Engineer: The target is an NlpC/P60 domain-containing protein from Alteribacter.

Target sequence: MIHSNIIVSGHRQLGKPYVFNARPFQSQNFDCSSFIQFIFHENGINLPRSSRSQYLACSEIGSYKPGDLLFFTTSRRNNNRGISKIGHVALYIGNGKILHTCRPGNEVTVSKLKGRWKKRFLAARRPPHL

Starting minibinder: MSIDEFIAYNAKKANIDPGLYYNVSKIVVENYEKLKKPKELKKMVKKLHKKYGKKYGLTEDSVDDLLDLIIDKYEYYLEKEKKKQ

Analyst: All structures and binding outcomes here come from computation, and none from measurement.

Engineer: The first step pairs K13I in the binder's first helix with D64N in its fourth. What happens?

Analyst: The pair is predicted to be deleterious. Binder Lys13 grazes target Pro104 and Gly105, while Asp64 forms salt bridges with target Arg76 and Arg77. The variant cannot be placed reliably. Losing the acid may matter, but the two effects are inseparable.

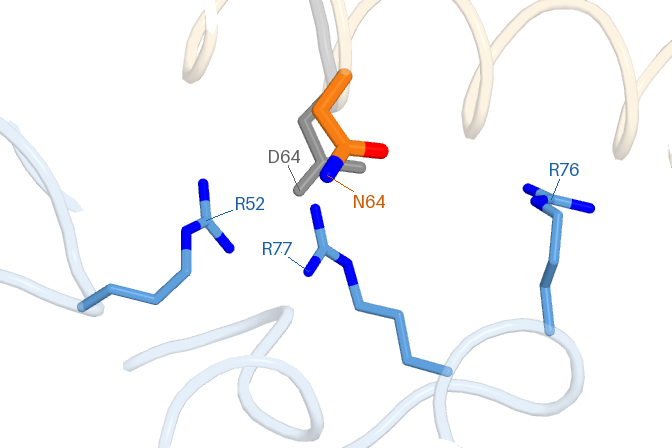
D64N beside target Arg52, Arg76 and Arg77, with the old side chain gray, the new one orange and target residues blue. Each close-up shows one of several predicted models, with close polar atoms joined by dashes; the text follows the consensus of the predictions, so the two can differ.

Engineer: What about I71V, in the fourth helix?

Analyst: It gives a predicted gain and becomes the running best. Valine keeps isoleucine's contact with target Arg76. Binder Leu69 moves from target Pro104 to Arg103, and binder Asp72 pairs with target Arg120, so the smaller side chain may let the helix settle differently.

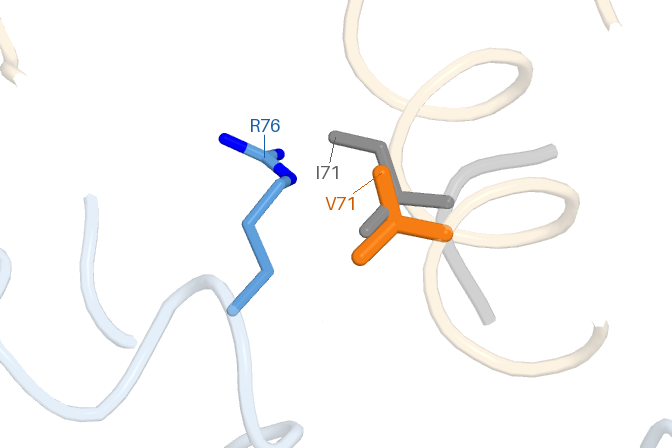
I71V beside target Arg76.

Engineer: With Val71 in place, how does D72G do?

Analyst: It is predicted to be neutral, so Asp72 stays. The salt bridge to target Arg120 disappears, and glycine only brushes target Arg76. The binder shifts, and its Asp61 gains hydrogen bonds to target Ser50 and Arg52, which may offset the loss.

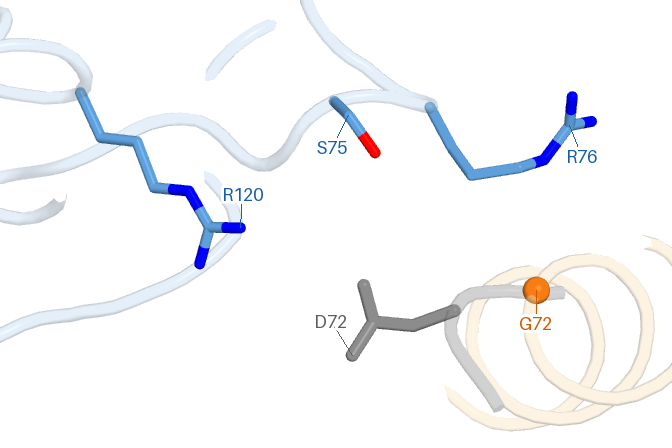
D72G with target Ser75, Arg76 and Arg120.

Engineer: And L66V, in the same helix?

Analyst: That brings a large predicted loss. Binder Leu66 rests against target Phe20, and with valine no dependable arrangement emerges. Valine is shorter and less suited to helices, so it may fail to reach the ring.

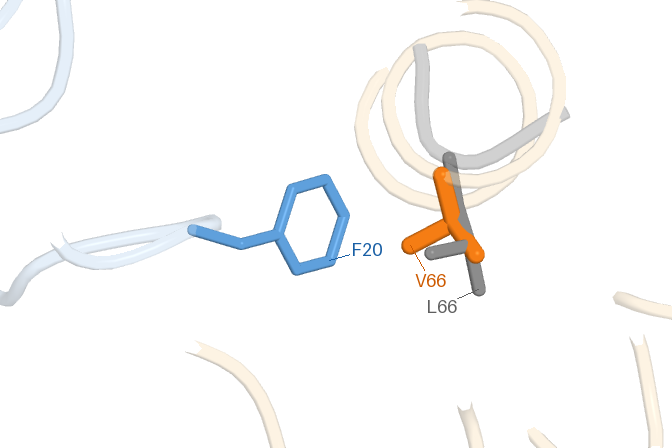
L66V laid onto the earlier design's pose, beside target Phe20.

Engineer: What does L58Q do in the loop before that helix?

Analyst: It is predicted to destabilize the complex greatly. Binder Leu58 also touches target Phe20, and the variant's placement is uncertain. A polar amide probably makes poor cover for an aromatic ring.

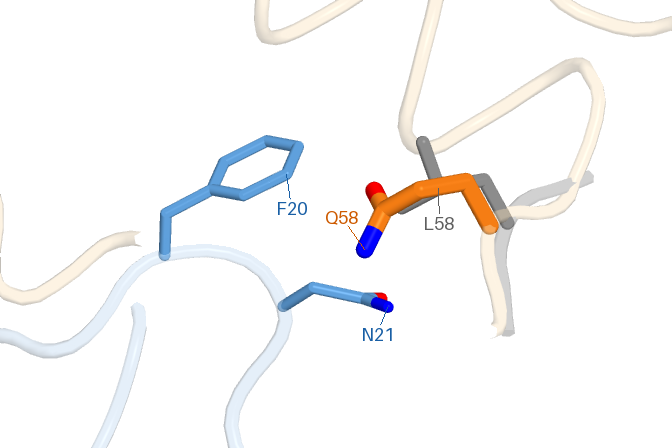
L58Q laid onto the earlier design's pose, near target Phe20 and Asn21.

Engineer: Suppose D65Q and L67R go in together.

Analyst: They underperform badly in silico. Binder Asp65 bridges target Arg52 and Arg77, while Leu67 just skims target Arg76. The variant has no trustworthy pose. Removing an acid and adding a base both plausibly suit this positive patch poorly, though neither is tested alone.

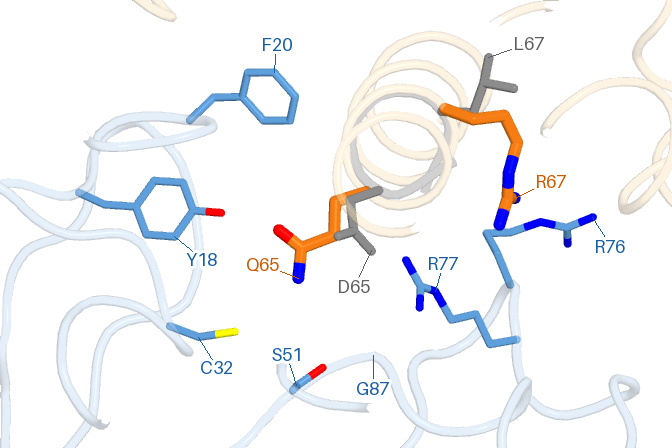
D65Q and L67R amid target residues including Phe20, Arg76 and Arg77.

Engineer: Back at binder position 66, what about L66Q?

Analyst: The predicted loss is large. Leucine's contact with target Phe20 gives way to an unresolved arrangement. Glutamine has length but is polar, and valine is nonpolar but short, suggesting that this position needs both reach and hydrophobicity.

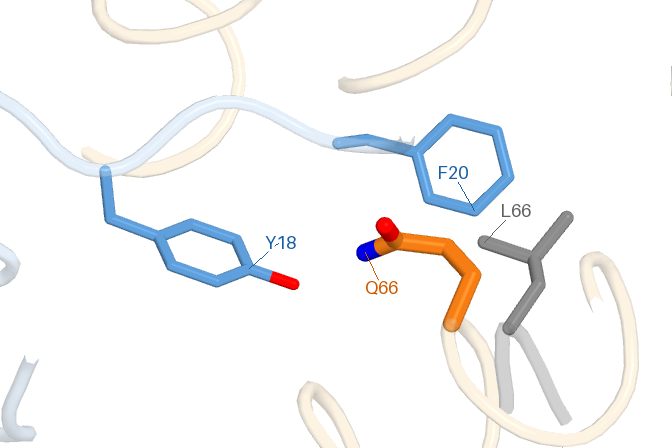
L66Q near target Tyr18 and Phe20.

Engineer: How does D64S fare alone?

Analyst: It underperforms in silico. Binder Asp64 has salt bridges to target Arg76 and Arg77, plus a backbone hydrogen bond with Arg76. Serine offers only a hydrogen bond to Arg77, and binder Asp68 loses its bond to target Thr74. A small polar group apparently replaces too little.

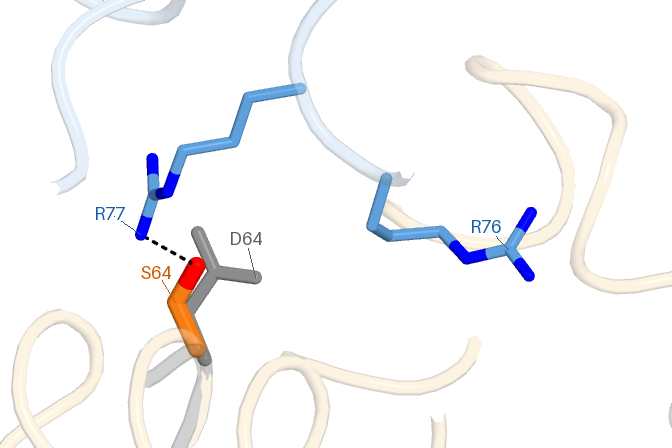
D64S with target Arg76 and Arg77.

Engineer: Further along the helix, what comes of E75F?

Analyst: It is predicted to destabilize the complex. Binder Glu75 hydrogen-bonds to target Ser75, whereas phenylalanine finds no lasting partner. The ring seems to surrender a polar contact without gaining a surface to cover.

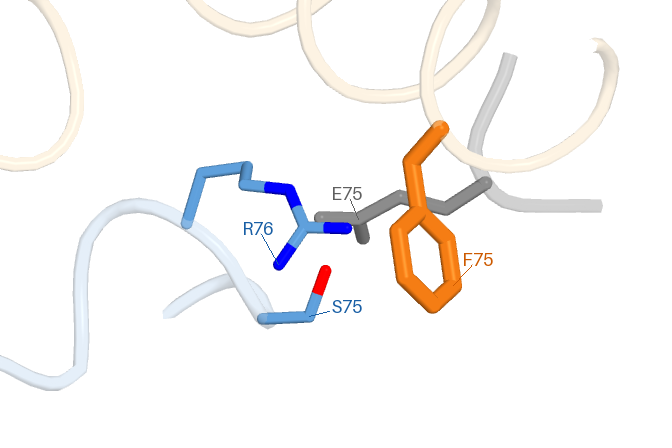
E75F near target Ser75 and Arg76.

Engineer: Next is S62D, early in that helix.

Analyst: It is predicted to be strongly deleterious. Binder Ser62 lightly touches target Phe20 and Asn21, and the aspartate variant cannot be positioned with confidence. Burying a charge there without a positive partner is probably costly.

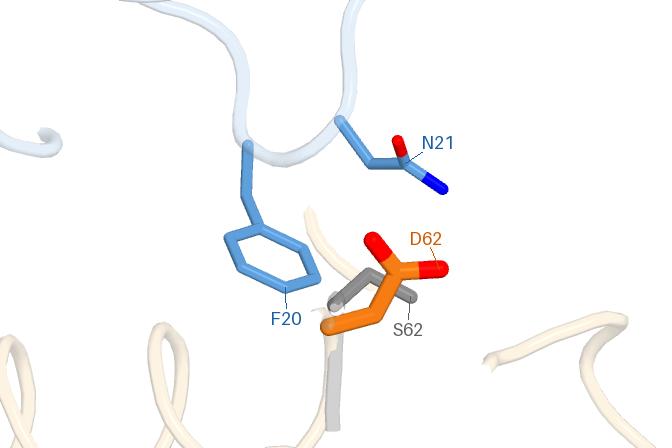
S62D beside target Phe20 and Asn21.

Engineer: And D61Y, next door?

Analyst: The result is a predicted loss. Binder Asp61 forms a salt bridge with target Arg52, which tyrosine cannot reproduce. The variant's pose is unreliable, so lost charge and added bulk both remain possible causes.

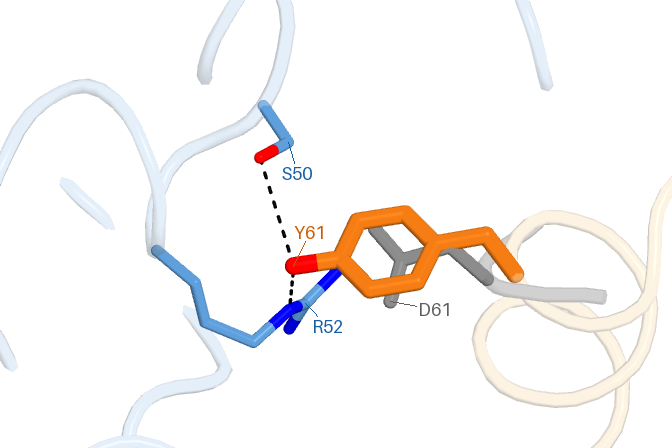
D61Y with target Ser50 and Arg52.

Engineer: What does D68S do, midway along the helix?

Analyst: It is predicted to be deleterious. Binder Asp68 hydrogen-bonds to target Thr74 and pairs with Arg76 and Arg77, nestling against all of them. Serine yields no convincing complex, probably because a short hydroxyl cannot sustain that network.

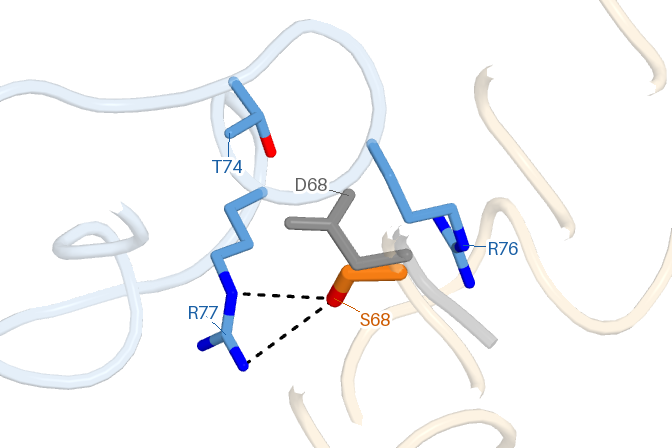
D68S among target Thr74, Arg76 and Arg77.

Engineer: And D68W at the same position?

Analyst: Here the predicted loss is large, again without a reliable pose. Like serine, tryptophan removes the charge facing the target's arginines, and it may also crowd the site around target Thr74.

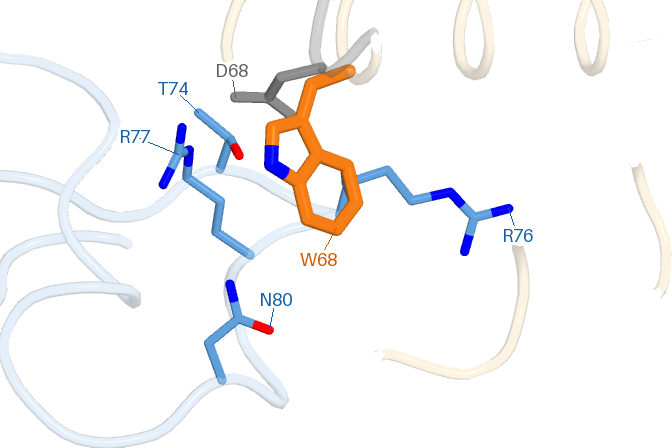
D68W among target Thr74, Arg76, Arg77 and Asn80.

Engineer: What happens one residue later, with L69D?

Analyst: It gives a large predicted gain and becomes the running best. Binder Leu69 merely leans on target Arg103. Aspartate keeps that contact, adds a salt bridge to it, hydrogen-bonds to target Tyr18 and touches Phe20. This charge has partners, which likely explains the benefit. Binder Asn15 also gains backbone hydrogen bonds with target Phe20 and Asn21, while binder Leu58 leaves Phe20.

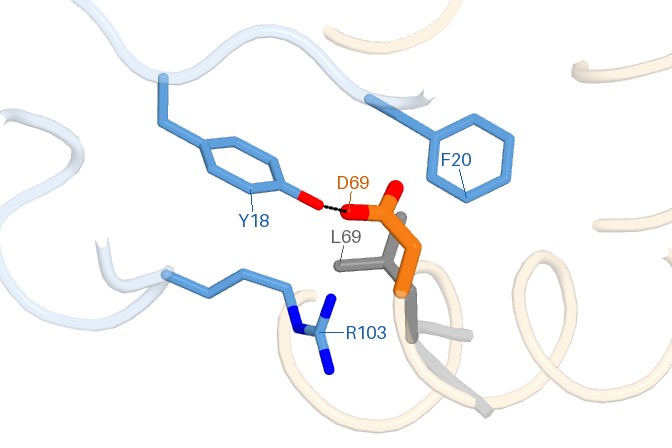
L69D with target Tyr18, Phe20 and Arg103.

Engineer: Keeping Asp69, how does S62F do?

Analyst: It is predicted to stabilize the complex and is carried forward. Binder Ser62 now has no consistent target contact, whereas phenylalanine lies against target Phe20 and Asn21. Together with the aspartate result, this suggests a spot suited to nonpolar cover.

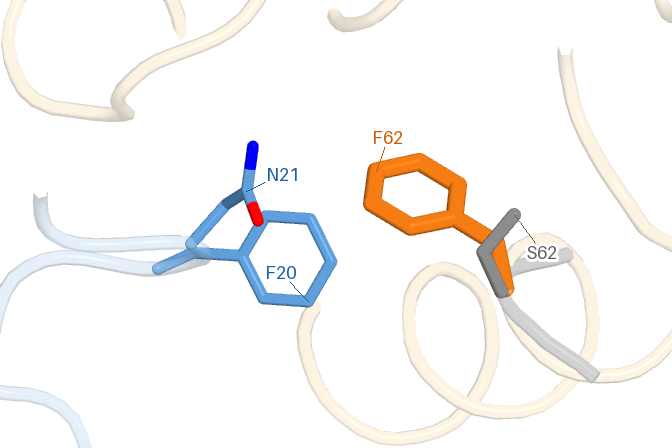
S62F against target Phe20 and Asn21.

Engineer: What about adding K13L and D64I?

Analyst: The pair outperforms the running best in silico and replaces it. Binder Leu13, like the lysine, only grazes target Val19. Binder Ile64 stays against target Arg77 but gives up aspartate's salt bridge there and its hydrogen bond to target Asn80. Binder Asp68 also loses its bridge to Arg77. Isoleucine may suit arginine's hydrocarbon stem better than serine or asparagine, but the contacts do not clearly explain the gain, and neither substitution can be credited alone.

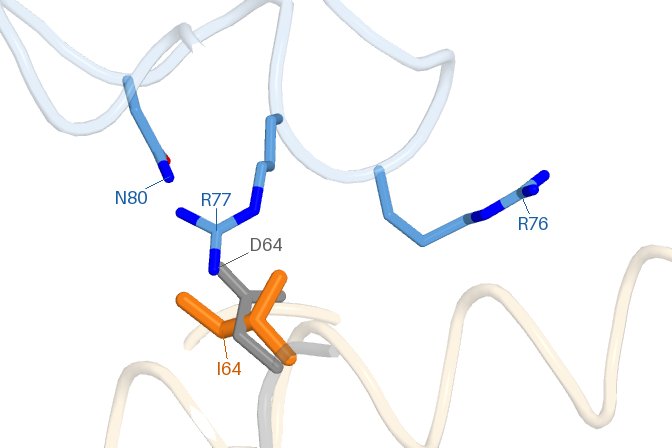
D64I near target Arg76, Arg77 and Asn80.

Engineer: How do N15E, in a binder loop, and D72W, in the fourth helix, fare together?

Analyst: They are predicted to be strongly deleterious. Binder Glu15 retains the backbone bonds with target Phe20 and Asn21 and adds a salt bridge to Arg23, but loses asparagine's further bond to the Asn21 backbone. Binder Trp72 trades salt bridges with target Arg76 and Arg103 for contact with Arg103, Pro104 and Asn106. Binder Asp69 also loses its bond to target Tyr18. The lost polar links may outweigh the added contact, though either substitution could be responsible.

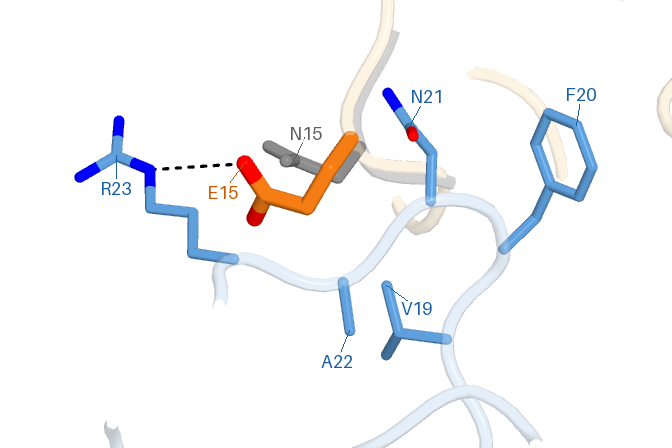
N15E beside target Val19, Phe20, Asn21, Ala22 and Arg23.

Engineer: Which design is best overall?

Analyst: The one carrying K13L, S62F, D64I, L69D and I71V. It far outperforms the starting design in silico, and its interface is predicted with confidence.

Final sequence: MSIDEFIAYNAKLANIDPGLYYNVSKIVVENYEKLKKPKELKKMVKKLHKKYGKKYGLTEDFVIDLLDDIVDKYEYYLEKEKKKQ

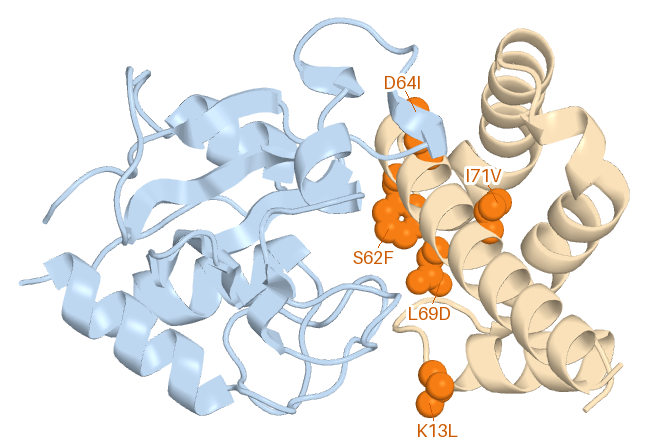
The final complex, with the target pale blue, the binder pale orange and side chains that differ from the start as orange spheres.

Engineer: What does this target want from a binder?

Analyst: The predictions favor a helix that presents acids to the target's arginines and hydrophobic groups to its Phe20. Binder Asp61 and Asp65 meet target Arg52 and Arg77, Asp68 meets Thr74 and Arg76, and Asp69 meets Tyr18 and Arg103. Binder Asp72 ends up bridging target Arg76 and Arg103, although it is dispensable in an earlier design.

Around target Phe20, the favored binder residues are Phe62 and Leu66, supported by Ala14 and Ile16, with Asn15 bonding to the target's backbone. Nonpolar side chains can also lie along the arginines, as binder Val71 does at target Arg76 and Ile64 at Arg77.

The predictions argue against shortening binder Leu66, making it or Leu58 polar, placing an acid at 62, putting serine at 64, or replacing the acids at 61, 68 and 75 with aromatics. Serine at 68 also fares poorly. Near target Phe20, a charge appears welcome only where it has a partner.